Sequence variants of a nanobody against an AraC-type domain protein

The target is a Bradymonadales protein containing an AraC-type arabinose-binding/dimerisation domain. Its binding site combines an exposed strand, two helical segments and nearby loops.

The target sequence, which may be one domain of the protein, is: MERQQPQRLRPPPRERFAEDLTTLDLARVFDALDTEPHPSVDGHRQITLFKHGTFTLMALSFDAGATWPRHITDGVITLELLKGRLNIFSNEGRHTLLHPGMSIIQPQVALSMHAPEDAHVLMSVILAPDA

The binder is a 123-residue nanobody (VHH) that starts as: EVQLVESGGRLVRTGGSLRLSCAASGFTFLLYRMGWFRQAPGKEREVVAAINVLNGRTWHADFVKGRFTISRDNAKNTVYLQMNSLKPEDTAVYYCAALRTLSLGYGGDYDYWGQGTQVTVSS

The two are predicted to dock like this:
């Protein structure tokens, strides 16, 4: 019932980066996601590749038939398809994203996704600044 | 259940060496950044070293450069901190921490923390 959190001795420091430039081997990233021994909920897996301020970059791996549940985000979302195909559902209906391709989703749009076959996606999120 | 269990902390003499271990379970080790932190008496907790488990990239704080080395053994889901040329100033509780990210950062807020292991360096 109750979840016990690790004790913190002071507020955590801001994320810092050792280098001005970061290079990611996406083939290794997706191989690691695809081979993760525990299945993901709804048939997808994800990992944060980079996060700073209002910007988040993620890698998403979908098994065939997997879904991404409906979400509304106060920010711009980009989806770049690196493998497979992706059905994207927005307020205006369904769009099929094919490789190679990218979709850009405006803020406050209800977004969900379905992968009819195995798929690899890069997802960027740029949140609106605080009021 | 995610668990991080540190071991290896003990009393050593100045100039000595010590190897700390952090056994991890309950998550996919390869998808995590692991870090070592320490907190000395009367001081704030500070990051000592970090490693991206997938690609083996490491970072070490300037105050331990050349003396401490973070490493991992993926087959054992374990992260190590090799501590050489120990000084009284290294006396602290050392904590292992984990964050699900492939970012090459080294500080920040980690999701999981171990209980800590005491390292004491005598004159």
């Amino acid at each position: 019932m109750e979840r016990q959190q690790p004790q913190r001795l002071r507020p955590p420091p801001r994320e810092r980066f050792a280098e001005d430039l970061t290079t990611l081997d996406l083939a290794r990233v997706f191989d690691a996601l695809d081979t993760e021994p525990h299945p993901s909920v709804d048939g997808h897996r994800q990992i944060t590749l980079f996060k700073h301020g209002t910007f988040t970059l993620m890698a998403l791996s979908f098994d065939a038939g997997a879904t991404w549940p409906r979400h509304i985000t106060d920010g711009v979302i980009t989806l770049e398809l690196l493998k497979g195909r992706l059905n994207i559902f927005s307020n205006e209906g369904r769009h099929t994203l094919l490789h190679p391709g990218m979709s850009i989703i405006q803020p406050q749009v209800a977004l969900s996704m379905h992968a009819p076959e195995d798929a690899h996606v890069l997802m960027s999120v740029i949140l609106a600044p605080d009021a | 259940e995610v668990q991080l269990v540190e071991s290896g902390g003990r009393l050593v003499r100045t100039g000595g060496s010590l190897r700390l271990s952090c056994a991890a379970s309950g998550f996919t080790f390869l998808l995590y950044r692991m870090g070592w932190f320490r907190q000395a008496p009367g001081k704030e907790r500070e990051v000592v070293a970090a490693i991206n488990v997938l690609n083996g990239r490491t970072w070490h704080a300037d105050f331990v450069k050349g003396r401490f080395t973070i490493s991992r053994d993926n087959a054992k889901n374990t992260v190590y901190l090799q501590m050489n040329s120990l000084k009284p100033e290294d006396t602290a509780v050392y904590y292992c921490a984990a964050l699900r990210t492939l970012s090459l950062g080294y500080g920040g807020d980690y999701d999981y923390w171990g209980q800590g292991t005491q390292v004491t360096v005598s004159s």

Numbering is sequential along each chain and follows no antibody scheme. Every structure and binding outcome here is computed rather than measured. Each variant is compared with the parent sequence, meaning the best design so far.

1. Should G105D go into the affinity-maturation round? It is optional; predicted binding seems unaffected. Gly105, in the binder's CDR3 loop, only grazes target Glu15, Arg16 and Phe17. Aspartate rests against target Phe50, as does binder Ser103, but the pose shifts and CDR1 loses contacts with target Glu36 and Glu15. Gains and losses may cancel, and the parent sequence stays.

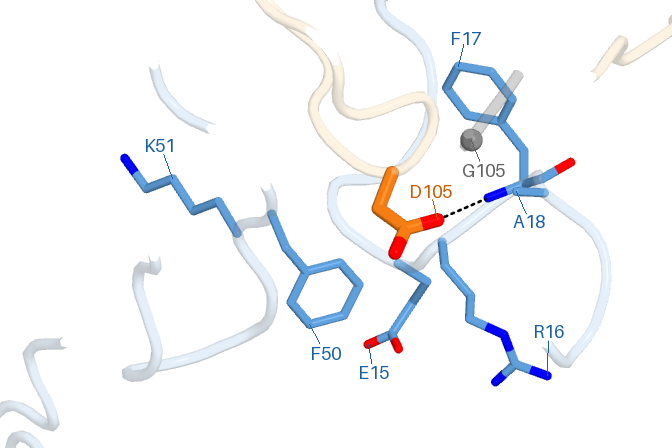
G105D, with the old side chain gray, the new one orange, and target residues including Glu15, Phe17 and Phe50 blue. In every panel, a dashed line is a polar contact in that particular model; only those that persist from model to model count as bonds in the text.

2. What is the impact of T101I on binding strength? Predicted strength decreases. Thr101 in CDR3 hydrogen-bonds to the backbone of target Thr48, on the strand. Isoleucine has a similar branched shape but no hydroxyl, so losing that bond is the likely cost, though the variant cannot be placed reliably on the target.

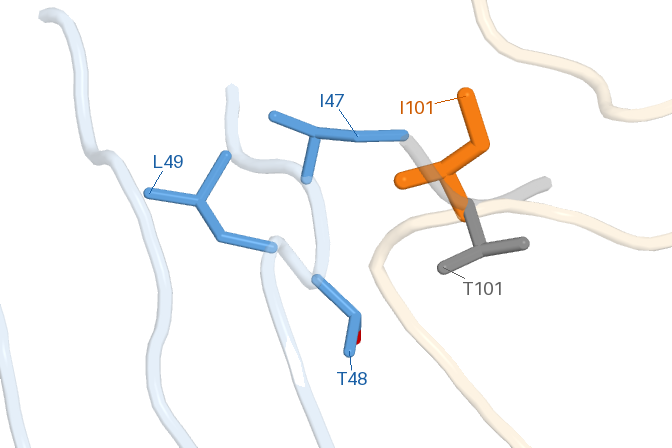
T101I overlaid on the parent's pose, beside target Ile47, Thr48 and Leu49.

3. Does N55D affect how the binder binds the target? It seems to: predicted binding improves greatly. This CDR2 residue only brushes target Arg28, before and after. Elsewhere, binder Leu31 and Leu54 gain packing against target Ile47 and Val29 respectively, while binder Asp109 loses its salt bridge to target Arg8. A negative charge near Arg28 plausibly helps, though the contacts do not fully explain so large a gain. N55D joins the parent sequence.

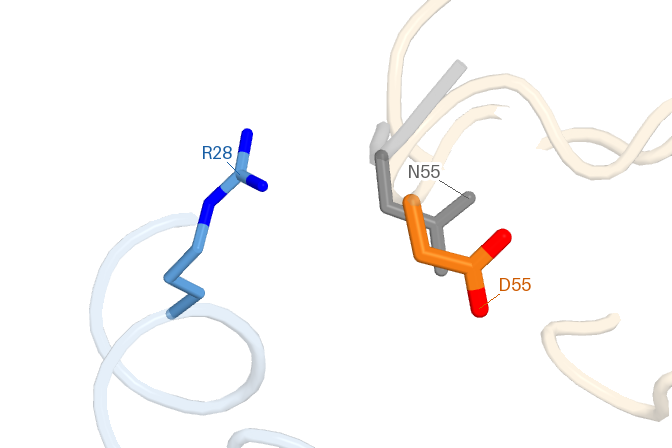
N55D beside target Arg28.

4. How would you describe the impact of L54E on binding? Strongly negative, the prediction suggests. Leu54 in CDR2 lies against Arg28 and Val29 on a target helix, and its backbone hydrogen-bonds to Arg28. The variant yields no trustworthy pose. Glutamate could in principle pair with arginine, but this position appears to need nonpolar packing more.

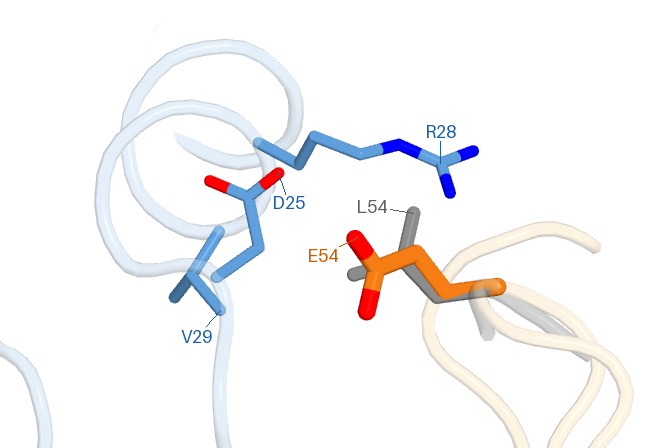
L54E overlaid on the parent's pose, near target Asp25, Arg28 and Val29.

5. Can L31H/G105Y be regarded as beneficial for engaging the target? No, it is predicted to be highly detrimental. Leu31 in CDR1 nestles among target Ala32, Leu33, Glu36 and Ile47, whereas binder Gly105 makes little contact. Histidine may be too polar for that patch, or tyrosine too bulky for the loop. With two swaps and no dependable structure, neither can be singled out.

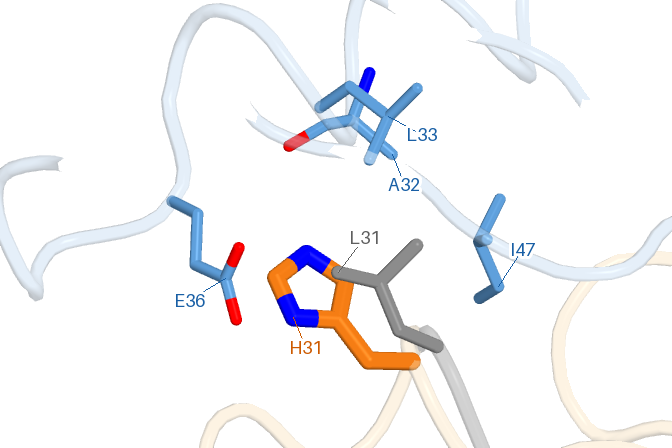
L31H overlaid on the parent's pose, among target Ala32, Leu33, Glu36 and Ile47.

6. Should T101D go into the affinity-maturation round? No; it seems to undermine predicted binding severely. Binder Thr101 bonds to the backbone of target Thr48, and the variant has no well-defined binding mode. Charged aspartate cannot donate a hydrogen bond and is costly to bury, which may explain why it does more harm than isoleucine.

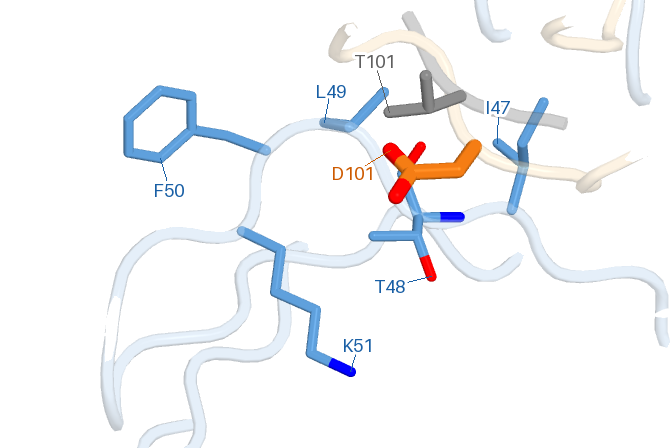
T101D beside target residues Ile47 through Lys51.

7. What does R100N do to binding strength? Computed strength falls sharply. Arg100 in CDR3 forms a salt bridge with target Glu36, hydrogen-bonds to the backbone of target Gln46 and lies along target Ile47. No reliable pose emerges with asparagine, which is neutral and probably too short to link the helix region and strand in this way.

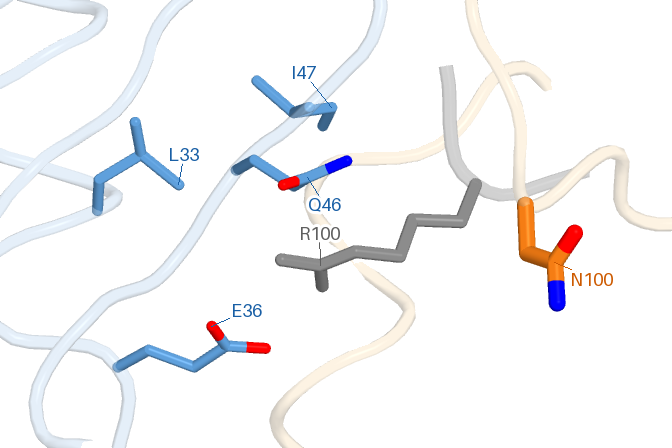
R100N overlaid on the parent's pose, near target Leu33, Glu36, Gln46 and Ile47.

8. Does R57E affect how the binder binds the target? It seems to: modelled binding weakens. Arg57 in CDR2 forms a salt bridge with target Glu19, while glutamate finds no lasting partner, plausibly because like charges repel. Binder Tyr106 and Gly108 also lose backbone hydrogen bonds to target Arg16 and Pro13 respectively, although binder Ser103 gains contact with target Phe50.

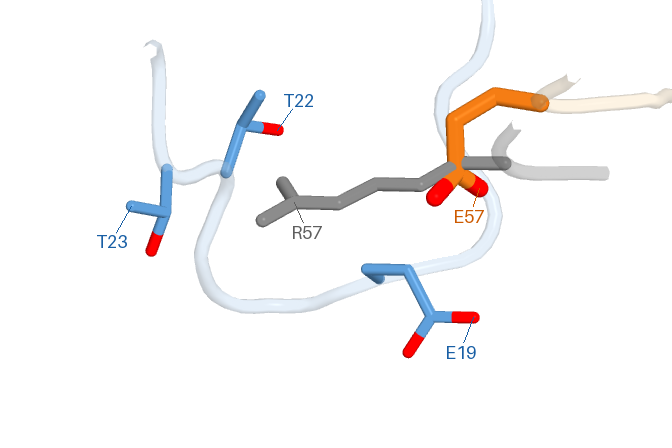
R57E near target Glu19, Thr22 and Thr23.

9. How would you describe the impact of T101S/G105D on binding? Negative, most likely, going by the prediction. Binder Ser101 keeps a hydroxyl yet loses the bond to target Thr48, so threonine's methyl group may help orient it. Binder Asp105 now leans on target Phe17, but the pose shifts and binder Arg33 loses its salt bridge to target Glu15. G105D alone is neutral in an earlier parent sequence, which points tentatively to the serine.

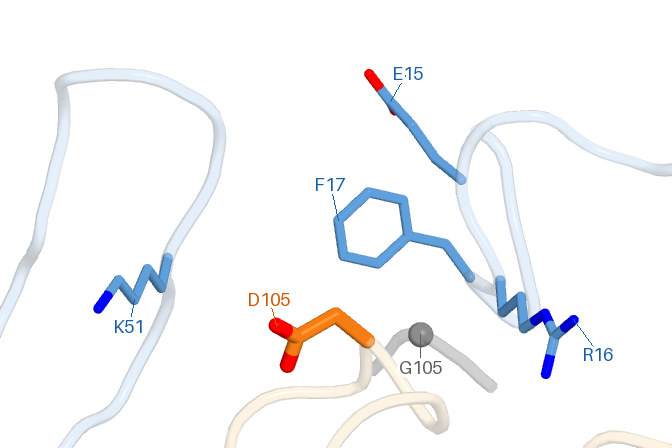
The G105D swap of this pair, near target Glu15, Arg16, Phe17 and Lys51.

10. Can G107R be regarded as beneficial for engaging the target? No, it is expected to be detrimental. Gly107 in CDR3 skims target residues Pro13 through Arg16. Arginine ends up near target Lys51 in a shifted pose that loses contacts with target Pro13, Glu15 and Arg16. Added bulk and repulsion between positive charges are both plausible causes.

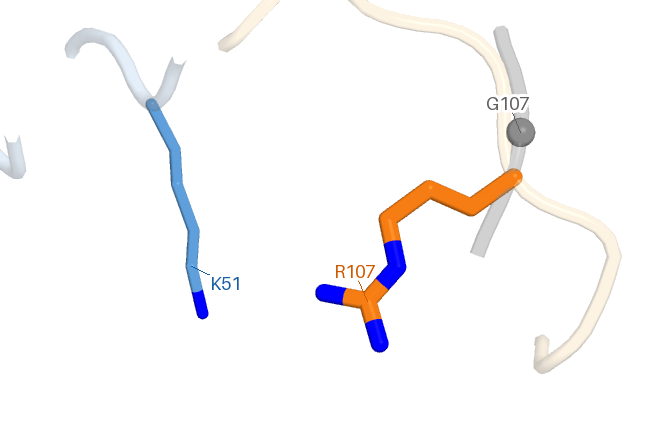
G107R near target Lys51, with the parent overlaid on the variant's pose.

11. Should L31S go into the affinity-maturation round? No; predicted binding suffers badly. Small, polar serine probably cannot fill the space binder Leu31 occupies against target Ala32, Leu33, Glu36 and Ile47, and the variant's placement is uncertain. This single swap shows that position 31 matters on its own.

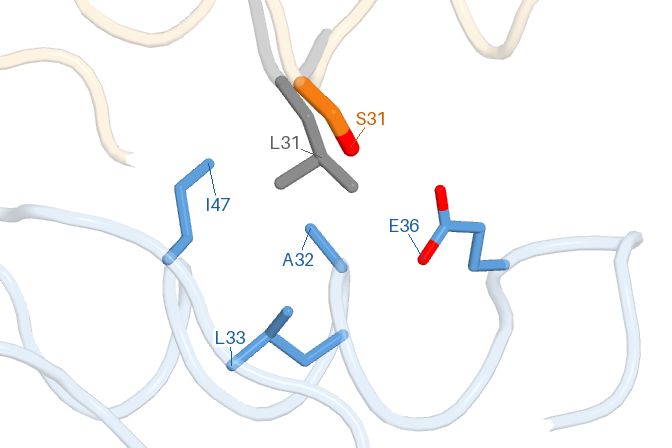
L31S overlaid on the parent's pose, among target Ala32, Leu33, Glu36 and Ile47.

12. What is the impact of L102I/Y106R on binding strength? Predicted strength drops steeply. Binder Leu102 fits against target Val29, Ile47 and Leu49 and pairs its backbone with target Thr48. Binder Tyr106 covers target Arg16 and Phe17, with a backbone bond to the former. Isoleucine's earlier branch may spoil the fit, or arginine may be repelled by Arg16. There is no credible pose, and the effects cannot be separated.

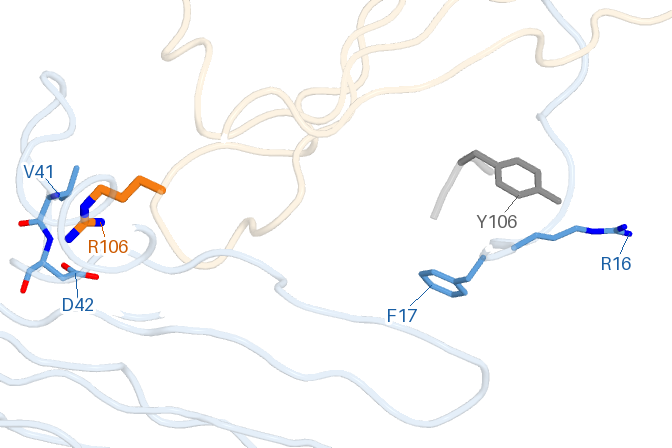
Y106R overlaid on the parent's pose, near target Arg16, Phe17, Val41 and Asp42.

13. Does N52V/G105A affect how the binder binds the target? It seems to: computed binding improves. Position 52 in CDR2 has no stable target contact either way, while binder Ala105 reaches target Phe50, as glycine does not. In the shifted pose, binder Ser103 also meets Phe50, binder Tyr106 trades target Arg16 for Lys51, and binder Trp59 trades target Ala18 for Phe17. Extra packing along the strand may explain the gain, though valine could contribute indirectly. Both swaps join the parent sequence.

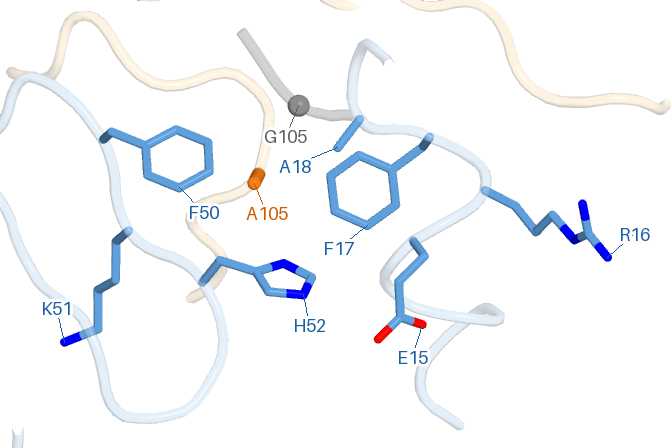
G105A near target Glu15, Arg16, Phe17, Phe50 and Lys51.

14. How would you describe the impact of A105D on binding? Positive, most likely, according to the prediction. Binder Ala105 touches target Phe50; aspartate keeps that contact and adds target Phe17, while binder Tyr106 gains packing against target Thr48. Since aspartate here brings no gain in variants 1 and 9, its value probably depends on the surrounding sequence and pose. A105D joins the parent sequence.

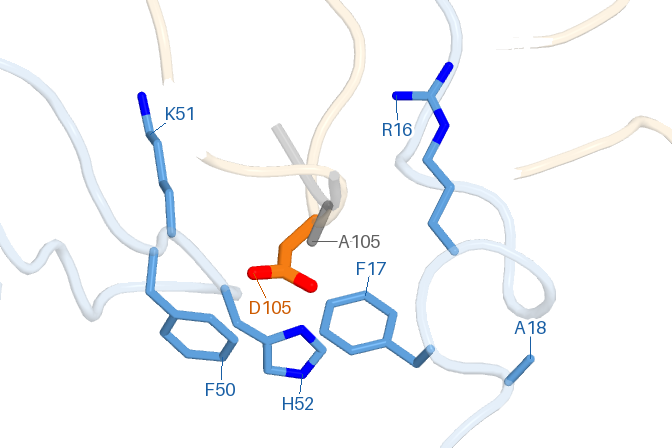
A105D near target Arg16, Phe17, Phe50 and Lys51.

15. Can L54E be regarded as beneficial in the present parent sequence? No, it is again predicted to be highly detrimental. Binder Leu54 still sits against target Arg28 and Val29, and glutamate again leaves the complex poorly defined. The same result in two backgrounds supports a need for hydrophobic contact here.

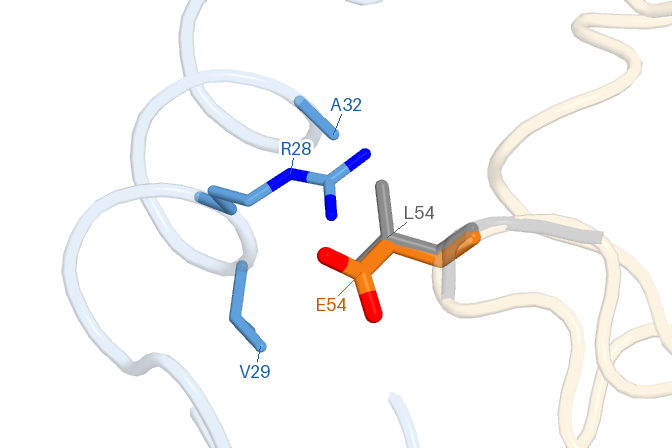
L54E overlaid on the parent's pose, near target Arg28, Val29 and Ala32.

16. Should D105W/Y106N go into the affinity-maturation round? No; it seems to undermine predicted binding. Binder Asp105 contacts target Phe17 and Phe50, whereas tryptophan meets target Glu15 and His52 in a shifted pose. Binder Asn106 loses tyrosine's hold on target Thr48 and Lys51. Binder Trp59 and Asp62 pick up target Arg14, but apparently cannot offset the lost strand packing. Either swap could be responsible.

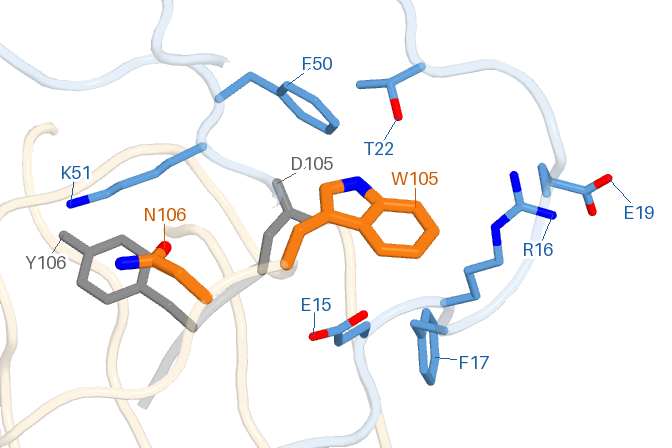
D105W/Y106N near target Glu15, Phe17, Phe50 and Lys51.

The best design overall is variant 14, which carries N52V/N55D/G105D relative to the start. It is predicted to bind far better, with a confidently modelled interface.

Its sequence is: EVQLVESGGRLVRTGGSLRLSCAASGFTFLLYRMGWFRQAPGKEREVVAAIVVLDGRTWHADFVKGRFTISRDNAKNTVYLQMNSLKPEDTAVYYCAALRTLSLDYGGDYDYWGQGTQVTVSS

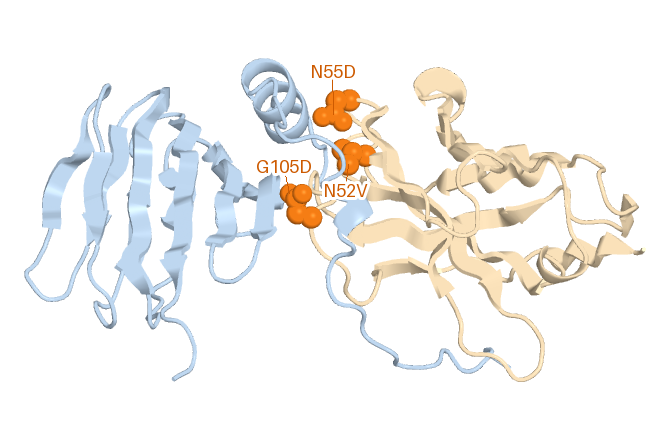
The final complex, with the target pale blue, the binder pale orange, and side chains that differ from the start as orange spheres.

The predictions favor a binder whose CDR3 follows the target strand: Arg100 to reach target Glu36, Thr101 to bond with the backbone of target Thr48, and Leu102 against target Val29, Ile47 and Leu49. Binder Ser103, Asp105 and Tyr106 extend that contact over target Phe17, Thr48, Phe50 and Lys51, although positions 102, 103 and 106 are never varied alone. On the helix side, they favor hydrophobic Leu31 and Leu54 in the binder, with Asp55 near target Arg28. The binder's Asp105 helps only in the background containing Val52.

The predictions disfavor a small polar residue at binder position 31, acidic residues at 54, 57 or 101, isoleucine at 101, a short neutral side chain at 100 and arginine at 107. Charge needs precise placement: an acid is strongly favored at 55 and strongly disfavored one residue earlier, where it replaces nonpolar packing.